# Shaping a minibinder against a Bacteroidota S1 motif protein

The target is an S1 motif domain-containing protein from Bacteroidota, possibly just one domain of it.

Target sequence: MKSYFKYKDENNTECFLELDEELYCERAIYKTKNNLTNTYLTIEHESFFLPEGNLKDSLEFMNYSSKEEFDILWKKSMIRFESNWNKLKMKYKIGEKIKTHILCFYPQGIISNFGEKFNAISNFKACEEKFGKEKMYPNNEMELIISDFDDINKIVQLKTN

Starting minibinder, 63 residues: MKLEIKVLDLVPKDGKVKIEVELNDGTRKAMNLEELLDFAKSNGFTRKERQFLRMAAPHTPDQ

Predicted starting complex, target first:
Amino acid sequence: MKSYFKYKDENNTECFLELDEELYCERAIYKTKNNLTNTYLTIEHESFFLPEGNLKDSLEFMNYSSKEEFDILWKKSMIRFESNWNKLKMKYKIGEKIKTHILCFYPQGIISNFGEKFNAISNFKACEEKFGKEKMYPNNEMELIISDFDDINKIVQLKTN
Amino acid sequence: MKLEIKVLDLVPKDGKVKIEVELNDGTRKAMNLEELLDFAKSNGFTRKERQFLRMAAPHTPDQ
């Protein structure tokens, strides 16, 4: 099952991590005194903070957390975007073709831009097969199809074809 | 003066996606995670400091 950890960095930022069964990070939340953001939000918040690699050797520097604590904070970090998200869902349709630019790569997929406030996610292997390895770099453009809207994570799911 | 390493972003380098860092003298380097951690170790970073550097490093795709 997933495991949950937290630590405080040298800048007093609290970092909350959701790890898979192999101890790779899937989601993260960053909390400061006056700000709460996460790894699915805008590029200006350094969405690239998702740690690379297996975190087994890093756990001794962290504290245990819980799914309940993580989910509360995740939802809280997304509340201010609720109105914008609902407007996005009224503007776009499942099946619509869109052009998107690669921002970064997470274990769960390619993160790319979707408008000014939100991001999209697509399957890496499917995109690599369709567009070729030479296209799998930051800032490259892909044309993909909207497959779903993930309300919990406020991220648009995209597919090839 | 102790070396400082600032993780910036992902960049293409040598046909791969690598982690770009900036040193306190303004020099920029692009490395994979293993190279970055080895570089930090060679420059006197403790094990704890290297693990914090790992946690700051953005994920790269399988290449």

The site combines a stretch of the target running from F49 to M62, strand residues including Y7 and C104 to Y106, and nearby P107, F124, Y137 and P138. The binder meets it with two strands, its second helix and the loop that follows.

All structures and outcomes here are predictions, untested by experiment. Each design makes one substitution in the incumbent, the best design so far, and is compared with it.

## 1. H to M at position 59

With H to M at position 59, predicted affinity falls sharply. The binder's loop histidine hydrogen bonds to target E52, pairs backbones with L50 and rests against F105, Y106 and P107. The methionine variant cannot be placed reliably, so which loss matters is unclear.

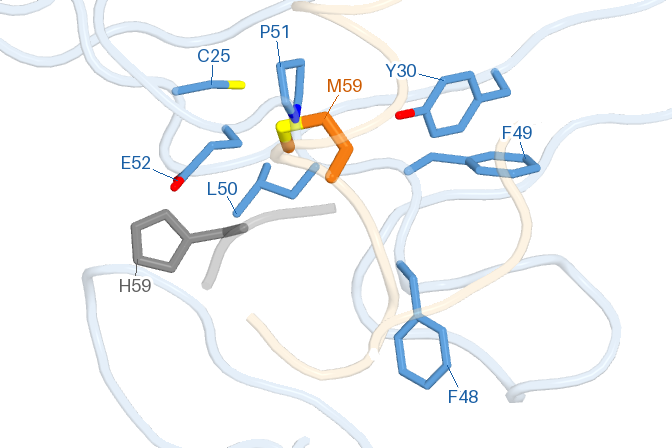
H to M at position 59, overlaid on the incumbent's pose near target F49 to E52, with the old side chain gray, the new one orange and target residues blue. Each close-up shows one of several predicted models, with close polar atoms joined by dashes; the text follows the consensus of the predictions, so the two can differ.

## 2. K to W at position 48

The calculation strongly disfavors K to W at position 48. This lysine, in the binder's second helix, lies against target F61. A bulky indole may suit the spot less than a flexible chain, but the variant yields no dependable pose to inspect.

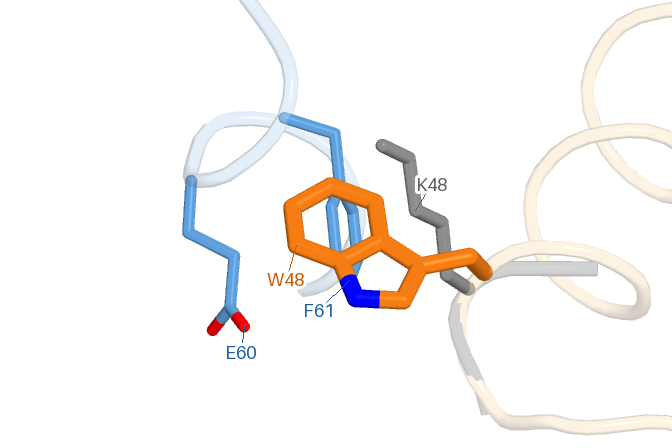
K to W at position 48, overlaid on the incumbent's pose beside target E60 and F61.

## 3. R to Q at position 54

R to Q at position 54 scores far below the incumbent. The arginine, also in the second helix, only grazes target P51 to L55 and S58. Such light contacts do not explain the drop, and the variant's placement is uncertain.

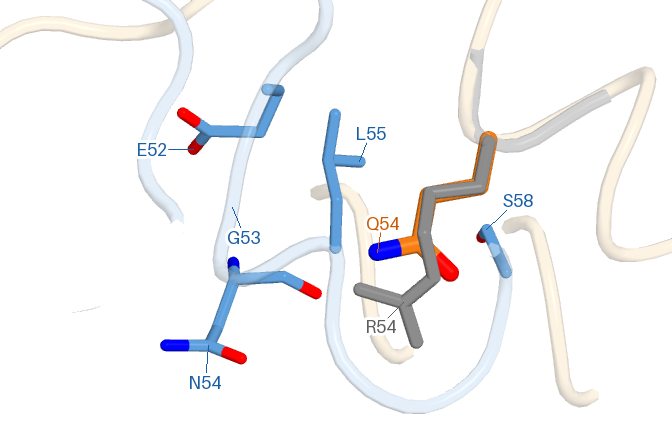
R to Q at position 54, overlaid on the incumbent's pose near target E52 to L55 and S58.

## 4. R to I at position 54

Predicted binding is reduced by R to I at position 54. A branched hydrocarbon replaces the long, charged side chain beside the target's loop, and it cannot hydrogen bond to the backbone there. With no trustworthy pose, that remains only a possible cause.

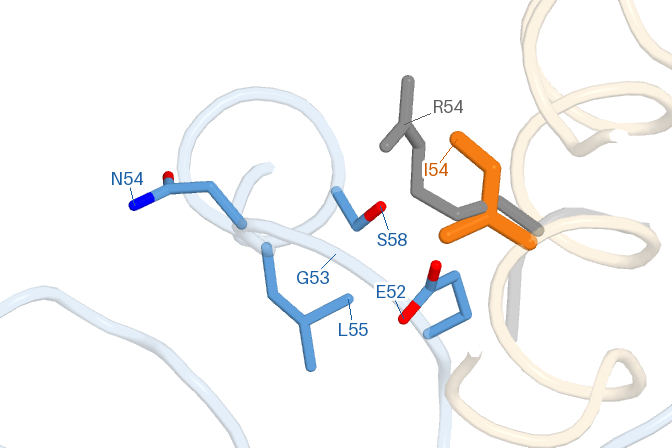
R to I at position 54, overlaid on the incumbent's pose near target E52 to L55 and S58.

## 5. Q to F at position 51

Predicted affinity rises sharply with Q to F at position 51. In the second helix, glutamine touches target D57 and F61 and hydrogen bonds to S58. Phenylalanine gives up that bond and the D57 contact, but stays against S58 and F61 while reaching Y7 and M62. The ring appears to fill a hydrophobic patch that the amide leaves open.

Elsewhere, binder L10 gains contact with target F105, and binder F52 with target D9 and E10. This design becomes the incumbent.

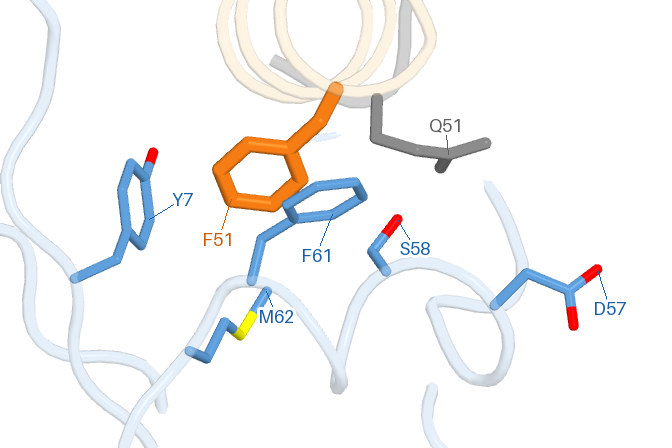
Q to F at position 51, with target Y7, D57, S58, F61 and M62.

## 6. F to R at position 52

F to R at position 52 is computed to be unfavorable. The helix phenylalanine lies against target D9 and E10, acidic residues that might seem to invite a positive charge. Yet arginine only brushes E10 and forms no salt bridge, suggesting that the ring's close fit is worth more. Binder R47 also loses contact with target F61, and binder R54 its bond to the target's N54 backbone.

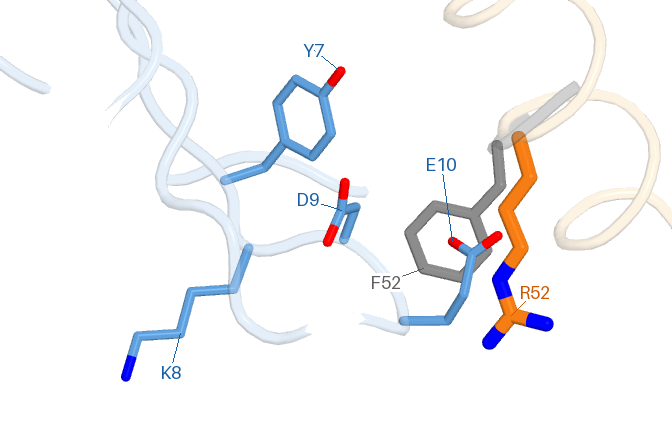
F to R at position 52, with target Y7, K8, D9 and E10.

## 7. P to I at position 61

The design with P to I at position 61 scores below the incumbent. Both side chains reach from the binder's loop to target F105 and F124, but binder L10 and V17 now lose contact with F105. Proline's ring restricts the backbone, so it may help by holding the loop in shape.

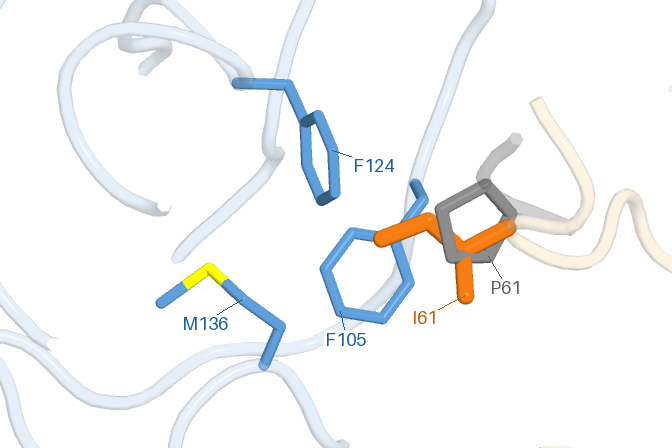
P to I at position 61, with target F105, F124 and M136.

## 8. H to F at position 59

H to F at position 59 leaves predicted binding essentially unchanged. Phenylalanine keeps the backbone bond to target L50 and the contacts with F105, Y106 and P107, but cannot hydrogen bond to E52, which suggests that bond is dispensable. Binder R54 gains a bond to target S58, while binder M55 loses contact with target L17. The incumbent keeps its histidine.

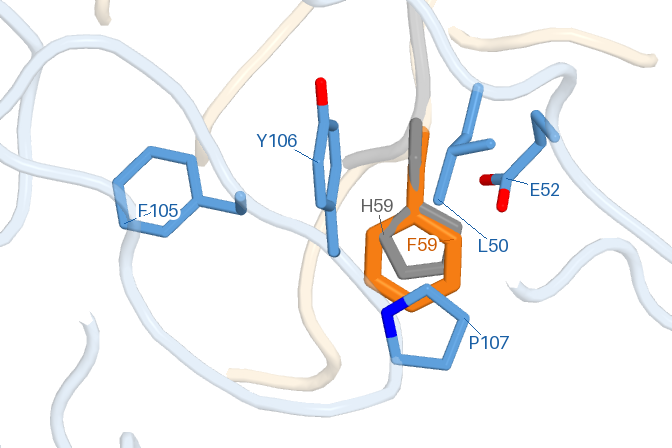
H to F at position 59, with target L50, E52, F105, Y106 and P107.

## 9. R to Y at position 54

The calculation disfavors R to Y at position 54. In the current incumbent, arginine hydrogen bonds to the backbone of target E52 and N54 and leans against L55. Tyrosine does the same, but the backbone bond between binder H59 and target L50 disappears. The ring may be accommodated at the expense of the binder's nearby loop.

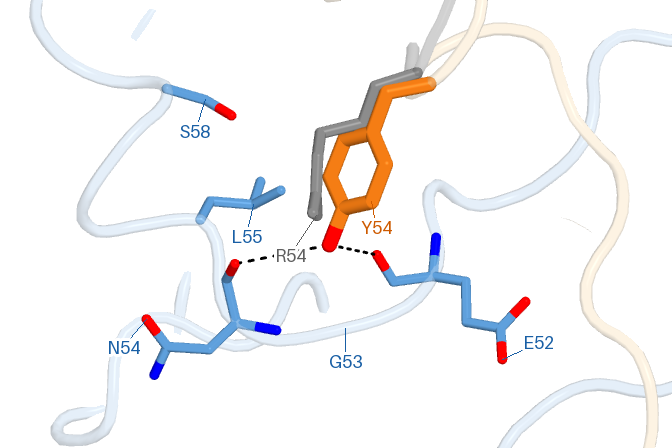
R to Y at position 54, with target E52 to L55 and S58.

## 10. F to Y at position 51

Predicted binding is greatly reduced by F to Y at position 51. Tyrosine still meets target S58 and F61 but loses Y7 and M62, and binder M55 parts from target L17. The added hydroxyl probably keeps the ring from settling into the hydrophobic patch, where a buried polar group would need a partner.

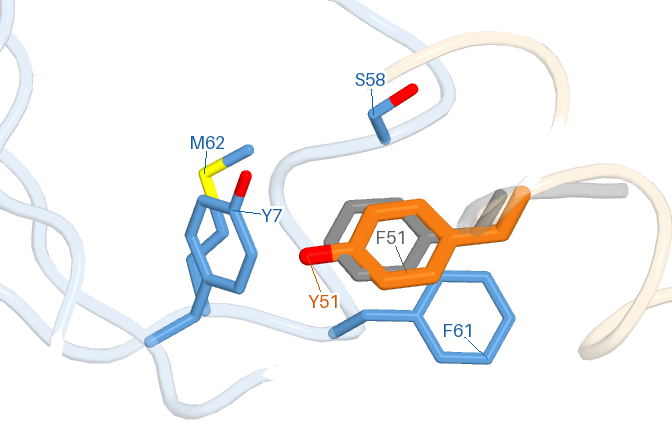
F to Y at position 51, with target Y7, S58, F61 and M62.

## 11. P to A at position 58

P to A at position 58 is computed to be strongly unfavorable. The loop proline rests against target F49. Alanine, whose backbone can donate a hydrogen bond, pairs with the F49 backbone and touches P51, and the binder shifts.

Binder L10 trades target C104 and F105 for F49, and binder P12 leaves target Y137. New contacts from binder R47 and H59 apparently cannot compensate.

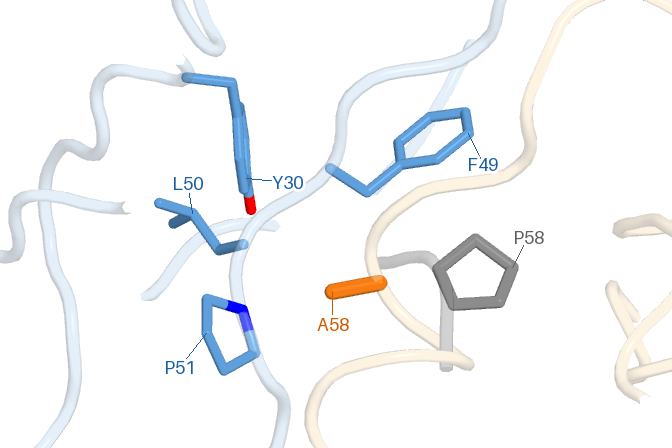
P to A at position 58, with the old binder overlaid on the variant's pose near target Y30, F49, L50 and P51.

## 12. P to F at position 58

With P to F at position 58, the design scores far below the incumbent. Phenylalanine spreads across target F49 to E52 and makes the same backbone bond as alanine. Again the binder shifts, pulling its L10 and P12 off target C104, F105 and Y137. Since small and large replacements behave alike, proline's backbone probably matters more than its size.

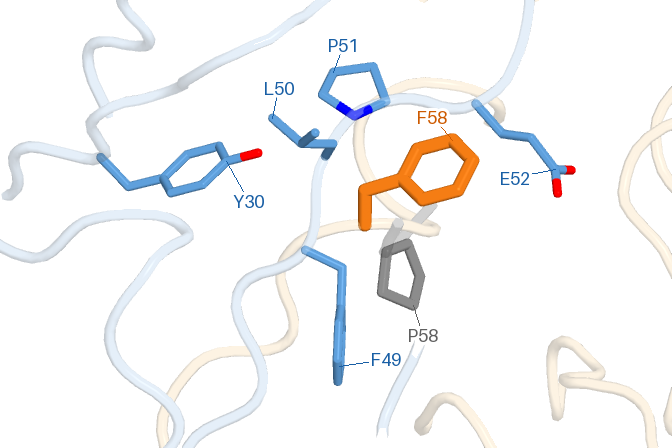
P to F at position 58, with the old binder overlaid on the variant's pose near target Y30 and F49 to E52.

## 13. P to V at position 61

Predicted affinity falls with P to V at position 61. Valine touches target F105 and F124 just as proline does, so the contacts offer no explanation. Together with isoleucine, it suggests that a branched hydrophobic side chain cannot replace proline's shape or rigidity here.

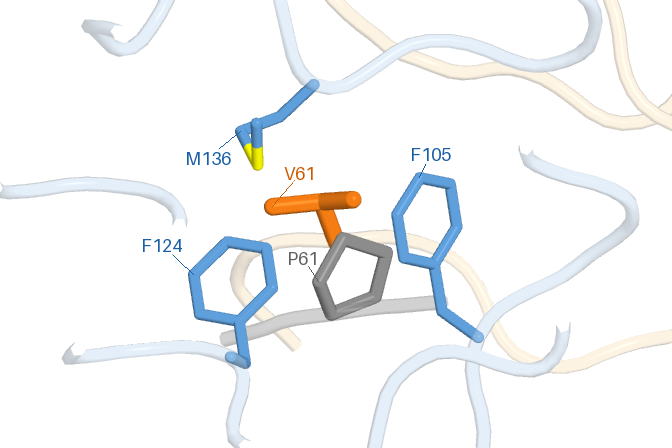
P to V at position 61, with target F105, F124 and M136.

## 14. R to Q at position 54

R to Q at position 54, now made alongside binder F51, is favored by the calculation. Glutamine keeps arginine's bonds to the backbone of target E52 and N54 and its contact with L55, and adds a hydrogen bond to S58. Binder H59 gains packing against target L50 and binder T60 against target E52, though binder M55 loses target L17.

The same substitution scores far below the starting sequence in design 3, so its value depends on position 51. Perhaps F51 seats the helix where the shorter amide can reach its partners. This design becomes the incumbent, carrying F51 and Q54.

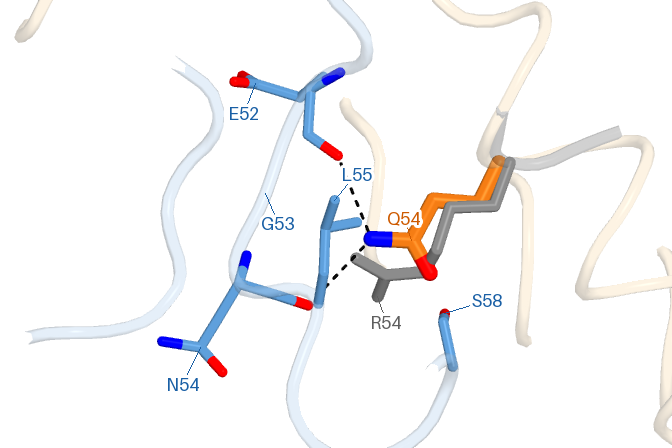
R to Q at position 54, with target E52 to L55 and S58.

## 15. K to W at position 48

Made in the new incumbent, K to W at position 48 reduces predicted binding. This time the variant can be placed, and tryptophan touches target F61 as lysine does, gaining no new partner. The contacts leave the decline unexplained, though lost charge near target E60 could contribute.

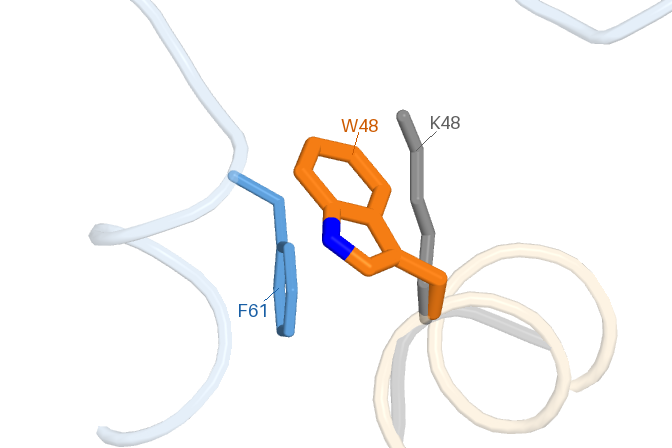
K to W at position 48, with target F61.

## 16. F to S at position 51

F to S at position 51 scores below the incumbent. Serine hydrogen bonds to target S58 and touches F61, but is too short for Y7 and M62. Binder F52, Q54 and M55 also lose their links to target E10, S58 and P51, respectively. Glutamine, tyrosine and serine all miss Y7 and M62, which points to those contacts as phenylalanine's advantage.

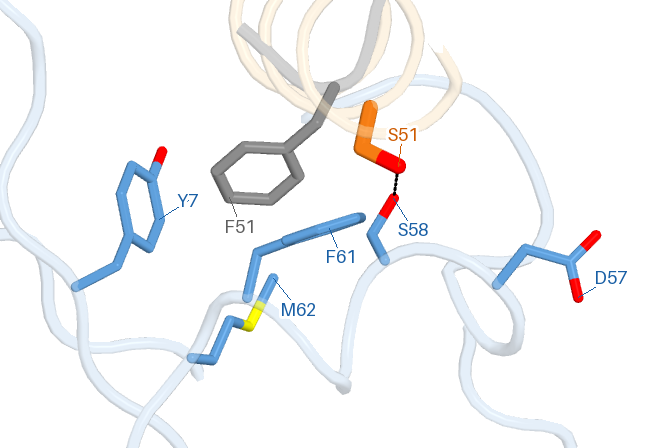
F to S at position 51, with target Y7, D57, S58, F61 and M62.

## 17. A to E at position 57

Predicted affinity drops steeply with A to E at position 57. The loop alanine forms a backbone hydrogen bond with target E52. Glutamate would bring bulk and negative charge close to that acidic residue, but without a credible pose, crowding and repulsion are only guesses.

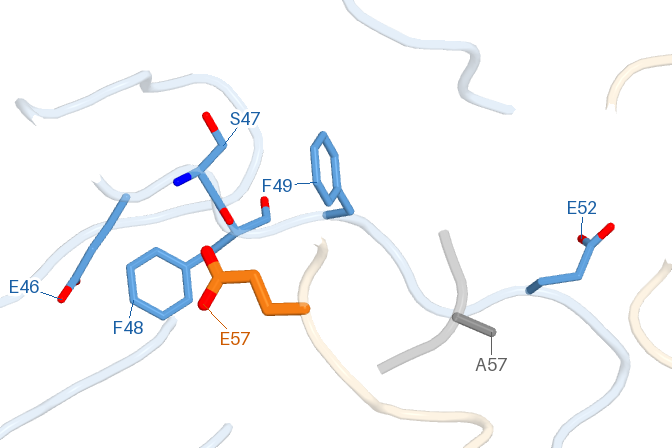
A to E at position 57, overlaid on the incumbent's pose near target E46 to F49 and E52.

## 18. H to R at position 59

Predicted binding is about the same after H to R at position 59. Arginine keeps the backbone bond to target L50 and the contacts with L50 and P107. It gives up E52, F105 and Y106 but hydrogen bonds to the backbone of C25, apparently an even trade. The incumbent stays.

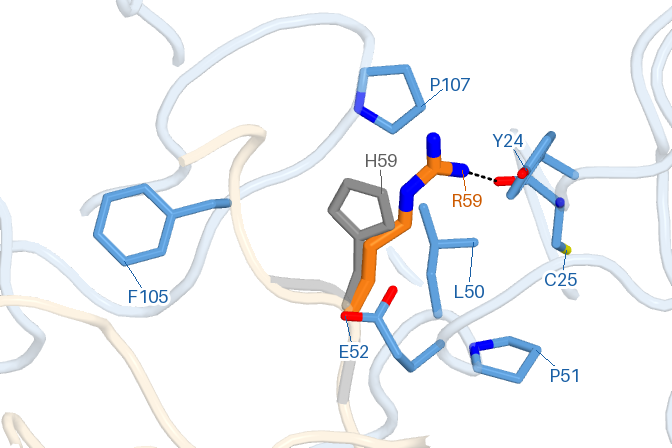
H to R at position 59, with target C25, L50, E52, F105 and P107.

## What this target wants from a binder

The best design overall is design 14, which carries Q to F at position 51 and R to Q at position 54. It scores far above the start and has a confidently predicted interface.

Final sequence: MKLEIKVLDLVPKDGKVKIEVELNDGTRKAMNLEELLDFAKSNGFTRKERFFLQMAAPHTPDQ

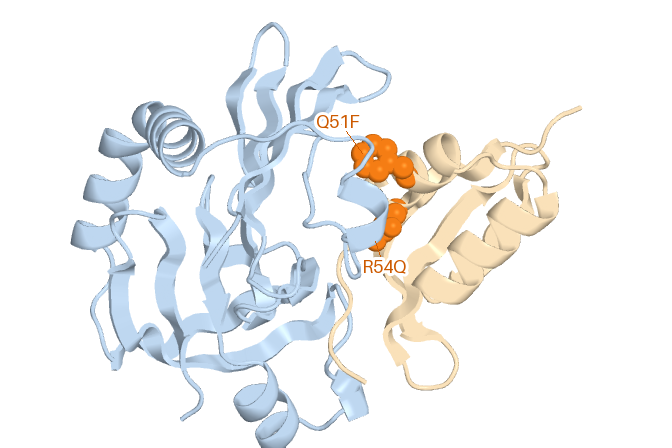
The final complex, with the target pale blue, the binder pale orange and the side chains that differ from the start as orange spheres.

In the binder's second helix, the predictions favor phenylalanine at position 51, against target Y7, F61 and M62, over every polar alternative tried, even tyrosine. With that ring in place, they favor glutamine at 54, bonding to the target's loop backbone and S58. They also prefer phenylalanine to arginine at 52 and lysine to tryptophan at 48.

In the following loop, they favor alanine over glutamate at 57 and proline at both 58 and 61. Position 59 accepts histidine, phenylalanine or arginine, each keeping the backbone bond to target L50 and contact with P107. Methionine is disfavored there, though it is tried only in the starting design.

The binder's strand residues L10, P12 and V17 cover target C104, F105, Y137 and P138, and binder R47 forms a salt bridge with target E60, but none is varied directly. The predictions argue against gaining local contacts at the cost of shifting the binder's strands off their patch.